Interviewer: The target is a type II toxin-antitoxin system RelE/ParE family toxin from Flavobacterium: MRKLEFSERSLKEIRNTVDYLKVKWSERISDNFLKELKRNIDLIQINPELFPISEFEGLRKCVVSKQTSVFFIIKNNIVYIVSVFDTRQNPNKIKELKL

The starting design is a nanobody, numbered sequentially along its chain: EVQLLESGGGEVQPGGSLRLSCAASGFSFQLYSMSWYRQAPGKQREWVSTIAFYGSTAYAESVKGRFTISRDNAKNTLYLQMSSLRAEDTAVYYCAKSKGPLGSNSPDDFEYWGQGTLVTVKP

Backbone model:
Amino acid sequence: MRKLEFSERSLKEIRNTVDYLKVKWSERISDNFLKELKRNIDLIQINPELFPISEFEGLRKCVVSKQTSVFFIIKNNIVYIVSVFDTRQNPNKIKELKL
Amino acid sequence: EVQLLESGGGEVQPGGSLRLSCAASGFSFQLYSMSWYRQAPGKQREWVSTIAFYGSTAYAESVKGRFTISRDNAKNTLYLQMSSLRAEDTAVYYCAKSKGPLGSNSPDDFEYWGQGTLVTVKP
């Protein structure tokens, strides 16, 4: 099983998403976000090659939910989490990315 | 092997300040939420503060505004900056790590590994 590492960007994105969901929605919704994130990161760590290469230069993508995706790379013995993107934090970013 | 080593305790006058440190080893520190707990003589261990693996912080009402938890993932170290200390803050302070990586901040999800560090606020 490969070692799991998180970028500073991904940790900040998780923090911002949790904080946003607690304030704008509920603590239960933020807890569900963390549970689903953990479940999918566990799947990535077990078998990272099952996840397709994304449109972003060599990053693999795991779709956690309609709102949440995890972007990562495989570095030899390391699964490196580059970004955790959640559209609920900034819904206008989806329009910018899809244009 | 997991090790947590608390330090920085001592005697201080009311209104004084101390900074506690917890040196961690034997696990991937950045993946774990970390907490401070304290136990006064004859009392149950009580939660003081938590910092999540993603950086969000929470505090017990009795210390909010006076204590600041922080972490340095590069040094595998947890900190507690205590200010405006009061007699009721006298206790042995323990750091704790979450039982699993990417864990919740529930008090039942933490485990203790060190001897603690004594903080005494003189009357």
């Amino acid at each position: 099983m490969r070692k799991l590492e998180f970028s500073e960007r991904s940790l900040k994105e998780i923090r911002n998403t949790v904080d946003y969901l607690k304030v704008k929605w509920s603590e239960r919704i933020s807890d569900n976000f963390l549970k689903e994130l953990k479940r999918n990161i566990d799947l990535i760590q077990i078998n990272p090659e099952l996840f397709p290469i994304s449109e972003f230069e060599g990053l693999r993508k795991c779709v956690v939910s309609k709102q949440t995706s995890v972007f990562f790379i495989i570095k030899n013995n390391i699964v490196y989490i580059v970004s955790v993107f959640d559209t609920r934090q900034n819904p206008n970013k989806i329009k910018e990315l899809k244009l | 092997e997991v090790q947590l080593l608390e330090s920085g305790g001592g005697e201080v006058q009311p209104g004084g300040s101390l900074r506690l440190s917890c040196a961690a080893s034997g696990f991937s520190f950045q993946l774990y939420s970390m907490s401070w707990y304290r136990q006064a003589p004859g009392k149950q261990r009580e939660w003081v503060s938590t910092i999540a693996f993603y950086g969000s912080t929470a505090y017990a009402e009795s210390v909010k505004g006076r204590f600041t938890i922080s972490r340095d993932n590069a040094k595998n170290t947890l900190y507690l900056q205590m200010s405006s200390l009061r007699a009721e803050d006298t206790a042995v302070y323990y750091c704790a790590k979450s039982k699993g990586p990417l864990g919740s901040n529930s008090p039942d999800d933490f485990e203790y590994w060190g001897q603690g560090t004594l903080v005494t606020v003189k009357p």

How does it sit?

Designer: In CDR1, Gln30 hydrogen-bonds to the backbone of target strand residue Phe6, while Leu31 rests against target Leu4 and Phe6. In CDR2, Tyr54 lies across the target's helical residues Ile14, Arg15, Val18 and Leu34, and Ser56 hydrogen-bonds to target Asp19. In CDR3, the Pro101 backbone hydrogen-bonds to target Lys38, and Leu102 nestles against target Phe6, Lys38 and Ile41. All structures and outcomes here are computed, and would need experiments to confirm them.

Interviewer: In the first round, is predicted binding worse or better with Ala58→Lys and Asn105→Phe?

Designer: Worse. Neither original residue touches the target steadily, and the variant cannot be placed reliably, so the contacts don't explain the loss.

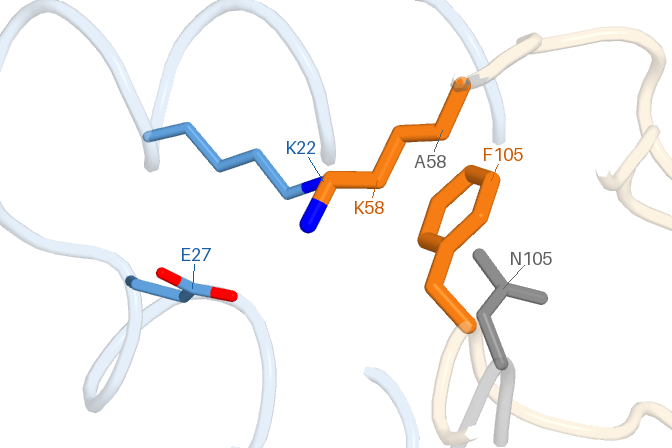
Ala58→Lys and Asn105→Phe on the earlier pose, with old side chains gray, new ones orange, and target Lys22 and Glu27 blue. These views use one predicted model apiece and draw its polar contacts as dashes; the text goes by what most predictions agree on, which may be fewer bonds.

Interviewer: Does Gln30→Asn with Tyr54→Met weaken or strengthen the association?

Designer: Weakens it, by prediction, leaving no dependable pose. The shorter amide may miss the target's Phe6 backbone, and methionine lacks a ring to cover the helices.

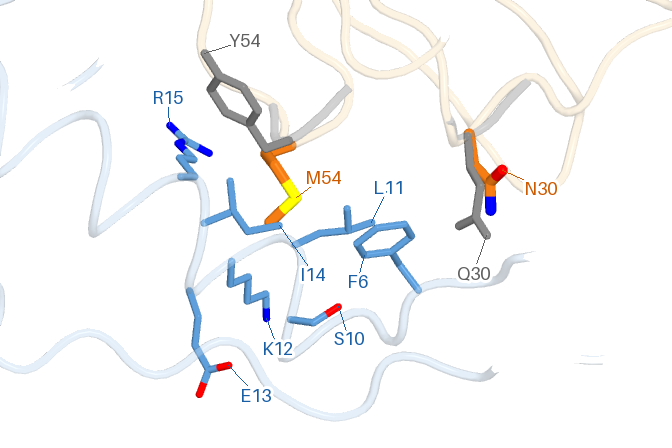
Gln30→Asn and Tyr54→Met on the earlier pose, with target Phe6, Ile14 and Arg15.

Interviewer: What is your estimate for Gln30→Ile with Phe53→Tyr?

Designer: Binding weakens, by this estimate, and the placement is uncertain. Isoleucine's side chain cannot hydrogen-bond to target Phe6, while tyrosine adds a hydroxyl where Phe53 grazes the target's nonpolar Leu11 and Ile14. Either could matter.

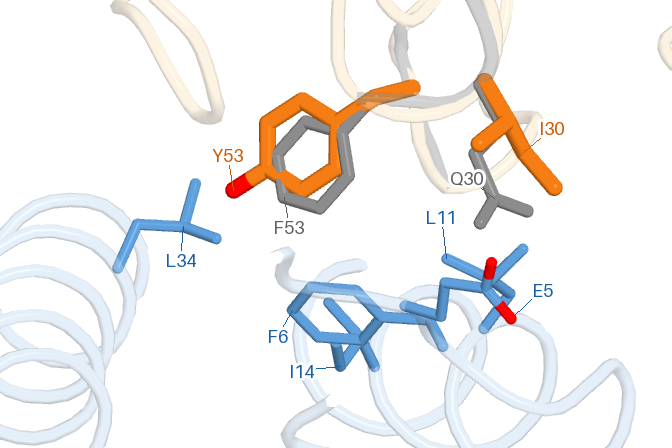
Gln30→Ile and Phe53→Tyr on the earlier pose, with target Phe6, Leu11 and Ile14.

Interviewer: Does the Gln30→His, Gly55→Ala variant bind more tightly or more loosely?

Designer: More loosely, as modelled, so the start remains the running best. No clear pose emerges. Histidine may not reproduce the bond to target Phe6, and alanine may crowd the spot where Gly55 skims target Arg15.

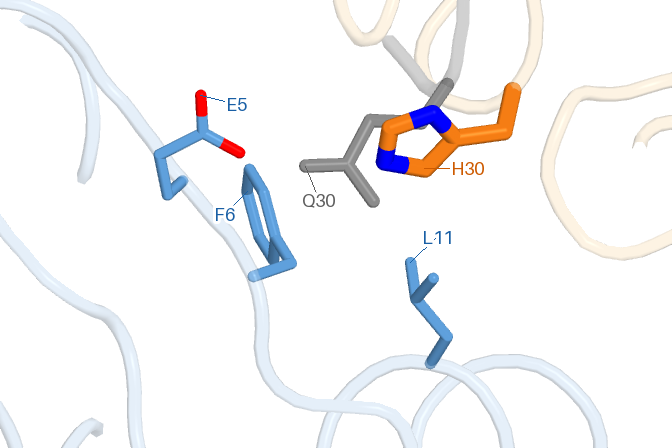
Gln30→His with target Glu5, Phe6 and Leu11.

Interviewer: Is predicted binding worse or better with Ala58→Lys and Gly100→Val?

Designer: Far better, and both are carried forward. Where alanine made no steady contact, Lys58 forms a salt bridge with target Glu27, despite the nearby positive charge of target Lys22. Position 100 makes no lasting contact before or after, though valine might stiffen CDR3. Neither mutation is isolated, and Lys58 also appears in the losing first round, so the credit belongs to the pair.

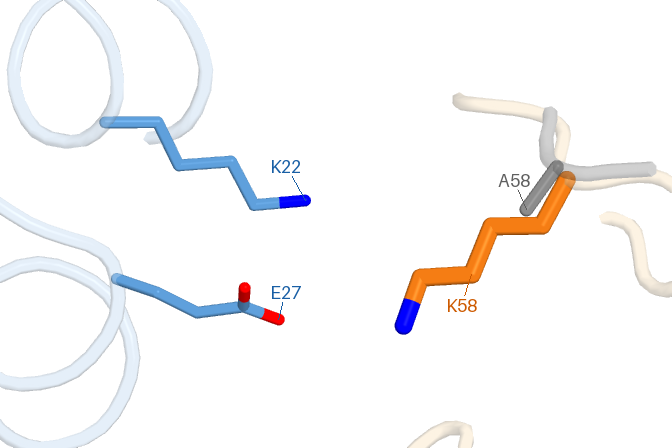
Ala58→Lys with target Lys22 and Glu27.

Interviewer: Does Leu102→Gln weaken or strengthen that new running best?

Designer: It greatly weakens predicted binding, with no reliable placement. Leucine fits against target Phe6, Lys38 and Ile41, and a polar amide probably suits that largely greasy patch poorly.

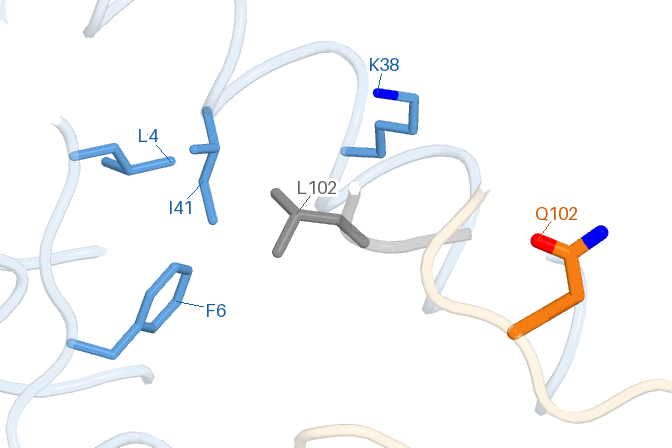
Leu102→Gln on the earlier pose, with target Phe6, Lys38 and Ile41.

Interviewer: Would you estimate that Gln30→Leu with Tyr54→Trp strengthens, weakens or preserves binding?

Designer: Weakens it sharply, by this estimate, and the pose is unresolved. Gln30 both leans on and hydrogen-bonds to target Phe6 in the running best, and leucine cannot keep that bond. Tryptophan may be too bulky for tyrosine's place on the helices.

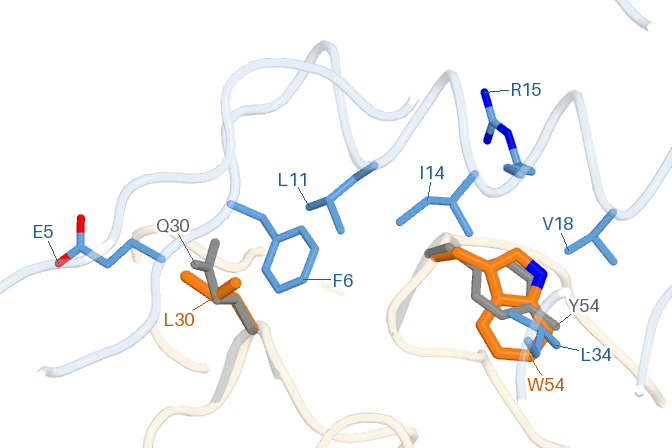
Gln30→Leu and Tyr54→Trp on the earlier pose, with target Phe6, Ile14 and Val18.

Interviewer: Does the Phe53→Val variant bind more tightly or more loosely?

Designer: Far more loosely, by prediction. Phe53 rests on target Leu11 in the running best, whereas valine meets target Leu34 in a different pose. The larger ring may help seat CDR2.

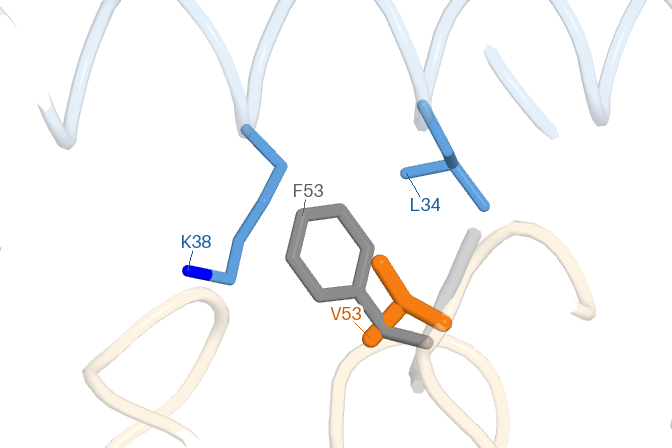
Phe53→Val with target Leu34 and Lys38, the old binder overlaid on the new pose.

Interviewer: Is predicted binding worse or better with Ser56→Glu?

Designer: Better, and it joins the running best. Serine's hydrogen bond to target Asp19 gives way to a salt bridge with target Lys22. That attraction apparently outweighs having two negative charges, the new glutamate and target Asp19, close together.

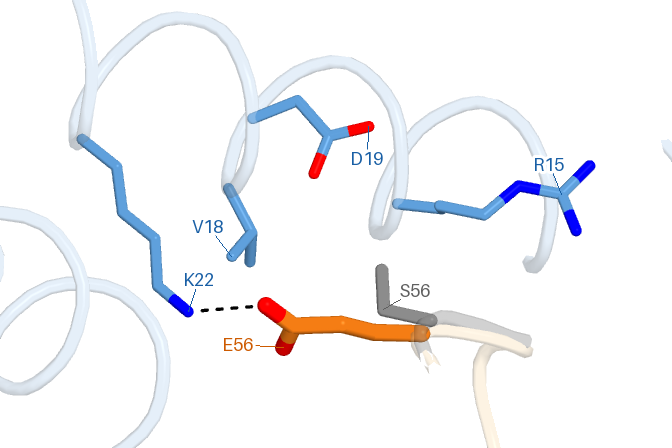
Ser56→Glu with target Asp19 and Lys22.

Interviewer: Does Gln30→Trp with Pro101→Phe weaken or strengthen the association?

Designer: Weakens it greatly, as computed, with no trustworthy pose. Tryptophan may disrupt the bond to target Phe6. Pro101 bonds to target Lys38 through its backbone, so replacing it could matter through loop shape or added bulk.

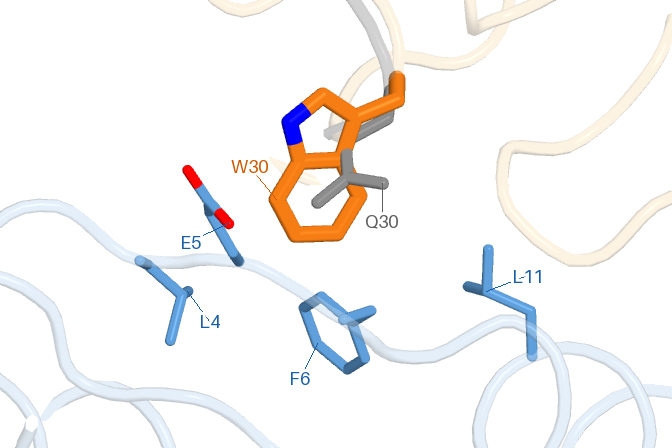
Gln30→Trp on the earlier pose, with target Leu4, Glu5 and Phe6.

Interviewer: What is your estimate for Phe53→Trp with Tyr54→Ala?

Designer: Much weaker binding is expected, and the placement is unclear. Alanine cannot span target Ile14, Arg15, Val18 and Leu34 as tyrosine does, and tryptophan may fit poorly against target Leu11.

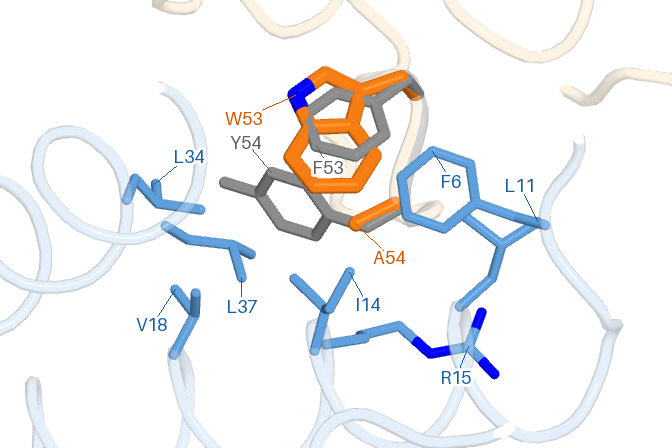
Phe53→Trp and Tyr54→Ala on the earlier pose, with target Leu11, Ile14 and Leu34.

Interviewer: Does the Tyr54→Val, Gly55→Asn variant bind more tightly or more loosely than the running best?

Designer: Far more loosely, as modelled, and in another pose. Of tyrosine's target partners, valine keeps only Leu34, adding Asp31 and Lys35. Binder position 55 moves from grazing target Arg15 to brushing target Glu27 and Asp31. CDR2 seems to have lost its seat.

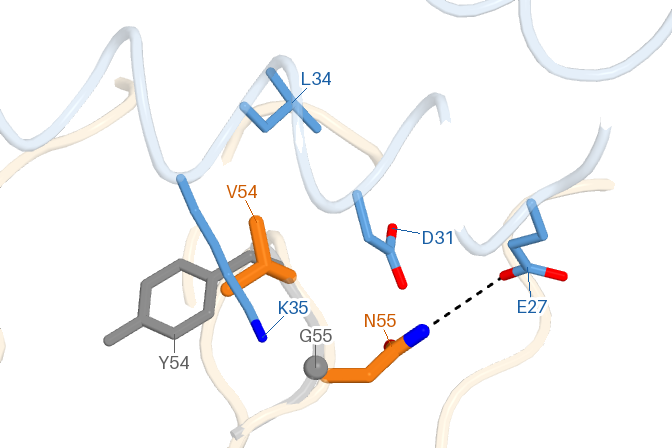
Tyr54→Val and Gly55→Asn with target Glu27, Asp31, Leu34 and Lys35, the old binder overlaid on the new pose.

Interviewer: Is predicted binding worse or better with Glu56→Asp?

Designer: Worse, so glutamate stays. Both acids bridge to target Lys22 and sit near target Asp19, so the contacts don't explain the difference. Glutamate's extra reach may allow better geometry.

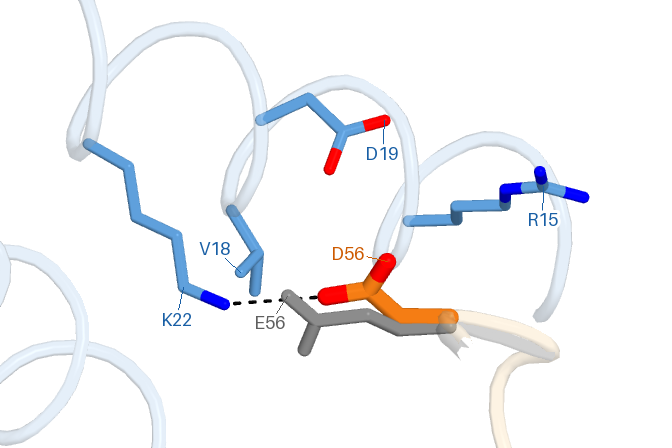
Glu56→Asp with target Asp19 and Lys22.

Interviewer: Does Tyr54→Asn weaken or strengthen the association?

Designer: Weakens it severely, by prediction, leaving no credible pose. This round isolates position 54, and suggests that a small polar amide cannot replace a broad ring against target Ile14, Arg15, Val18 and Leu34.

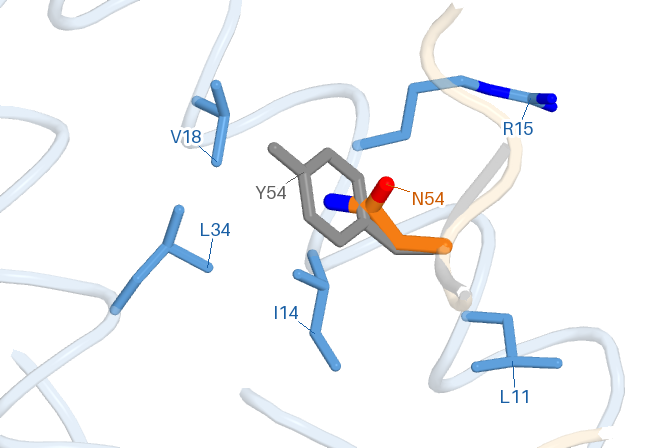
Tyr54→Asn on the earlier pose, with target Ile14, Arg15, Val18 and Leu34.

Interviewer: Would you estimate that Gln30→Asp with Glu56→Ser strengthens, weakens or preserves binding?

Designer: Weakens it greatly, by this estimate, with no settled placement. Serine gives up the salt bridge to target Lys22. Aspartate, shorter than glutamine and lacking its hydrogen-bond donor, may lose the target's Phe6 backbone.

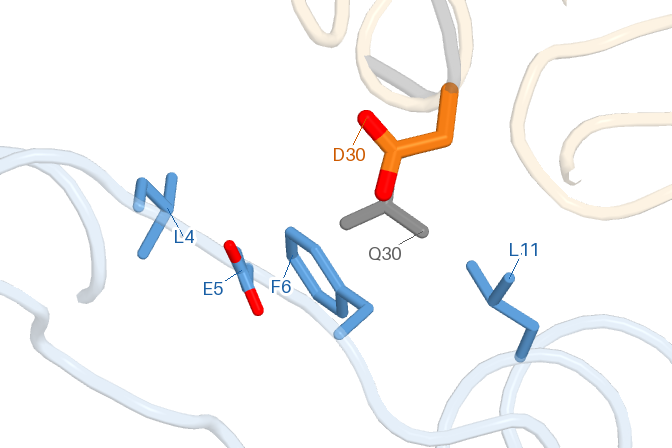
Gln30→Asp on the earlier pose, with target Glu5 and Phe6.

Interviewer: Does the Phe53→Tyr, Tyr54→Met variant bind more tightly or more loosely?

Designer: Far more loosely, as computed. The pose changes: position 53 trades target Leu11 for Lys38, and methionine lies against target Asp31 and Leu34, giving up Ile14, Arg15 and Val18. The original rings probably fit the helices better.

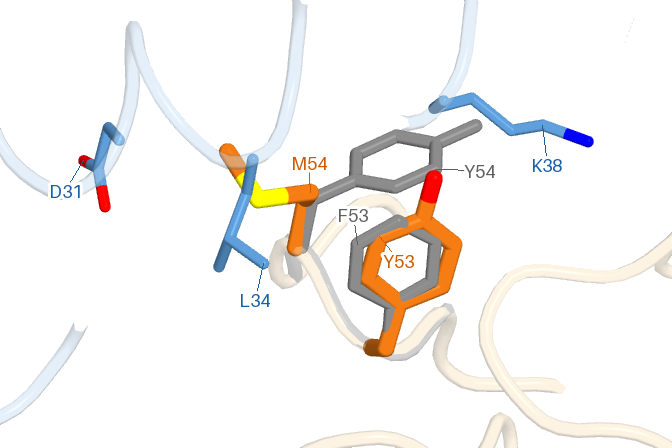
Phe53→Tyr and Tyr54→Met with target Asp31, Leu34 and Lys38, the old binder overlaid on the new pose.

Interviewer: Which design ranks highest overall?

Designer: The one carrying Ser56→Glu, Ala58→Lys and Gly100→Val, which ranks far above the start and has a confidently predicted interface: EVQLLESGGGEVQPGGSLRLSCAASGFSFQLYSMSWYRQAPGKQREWVSTIAFYGETKYAESVKGRFTISRDNAKNTLYLQMSSLRAEDTAVYYCAKSKVPLGSNSPDDFEYWGQGTLVTVKP

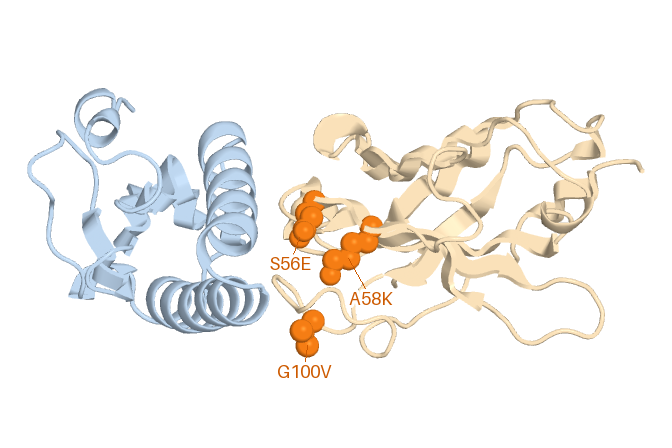
The final complex, with the target pale blue, the binder pale orange, and side chains that differ from the start as orange spheres.

Interviewer: What does this target want from a binder?

Designer: The predictions favor a nonpolar core with polar contacts around it. Phe53 and Tyr54 supply rings for the target's helices, and Leu102 covers target Phe6, Lys38 and Ile41. Single mutations support all three. Gln30 bonds to the target's strand backbone, and every variant replacing it loses, though always alongside another mutation. Leu31 adds nonpolar contact and Pro101 a backbone hydrogen bond, but neither is tested alone.

The predictions also favor complementary charges: glutamate at 56, over serine or aspartate, facing target Lys22, and lysine at 58 facing target Glu27, with Val100 accompanying it. They disfavor a polar amide at 102, shrinking the ring positions 53 and 54, and the tested pairs that put tryptophan at either.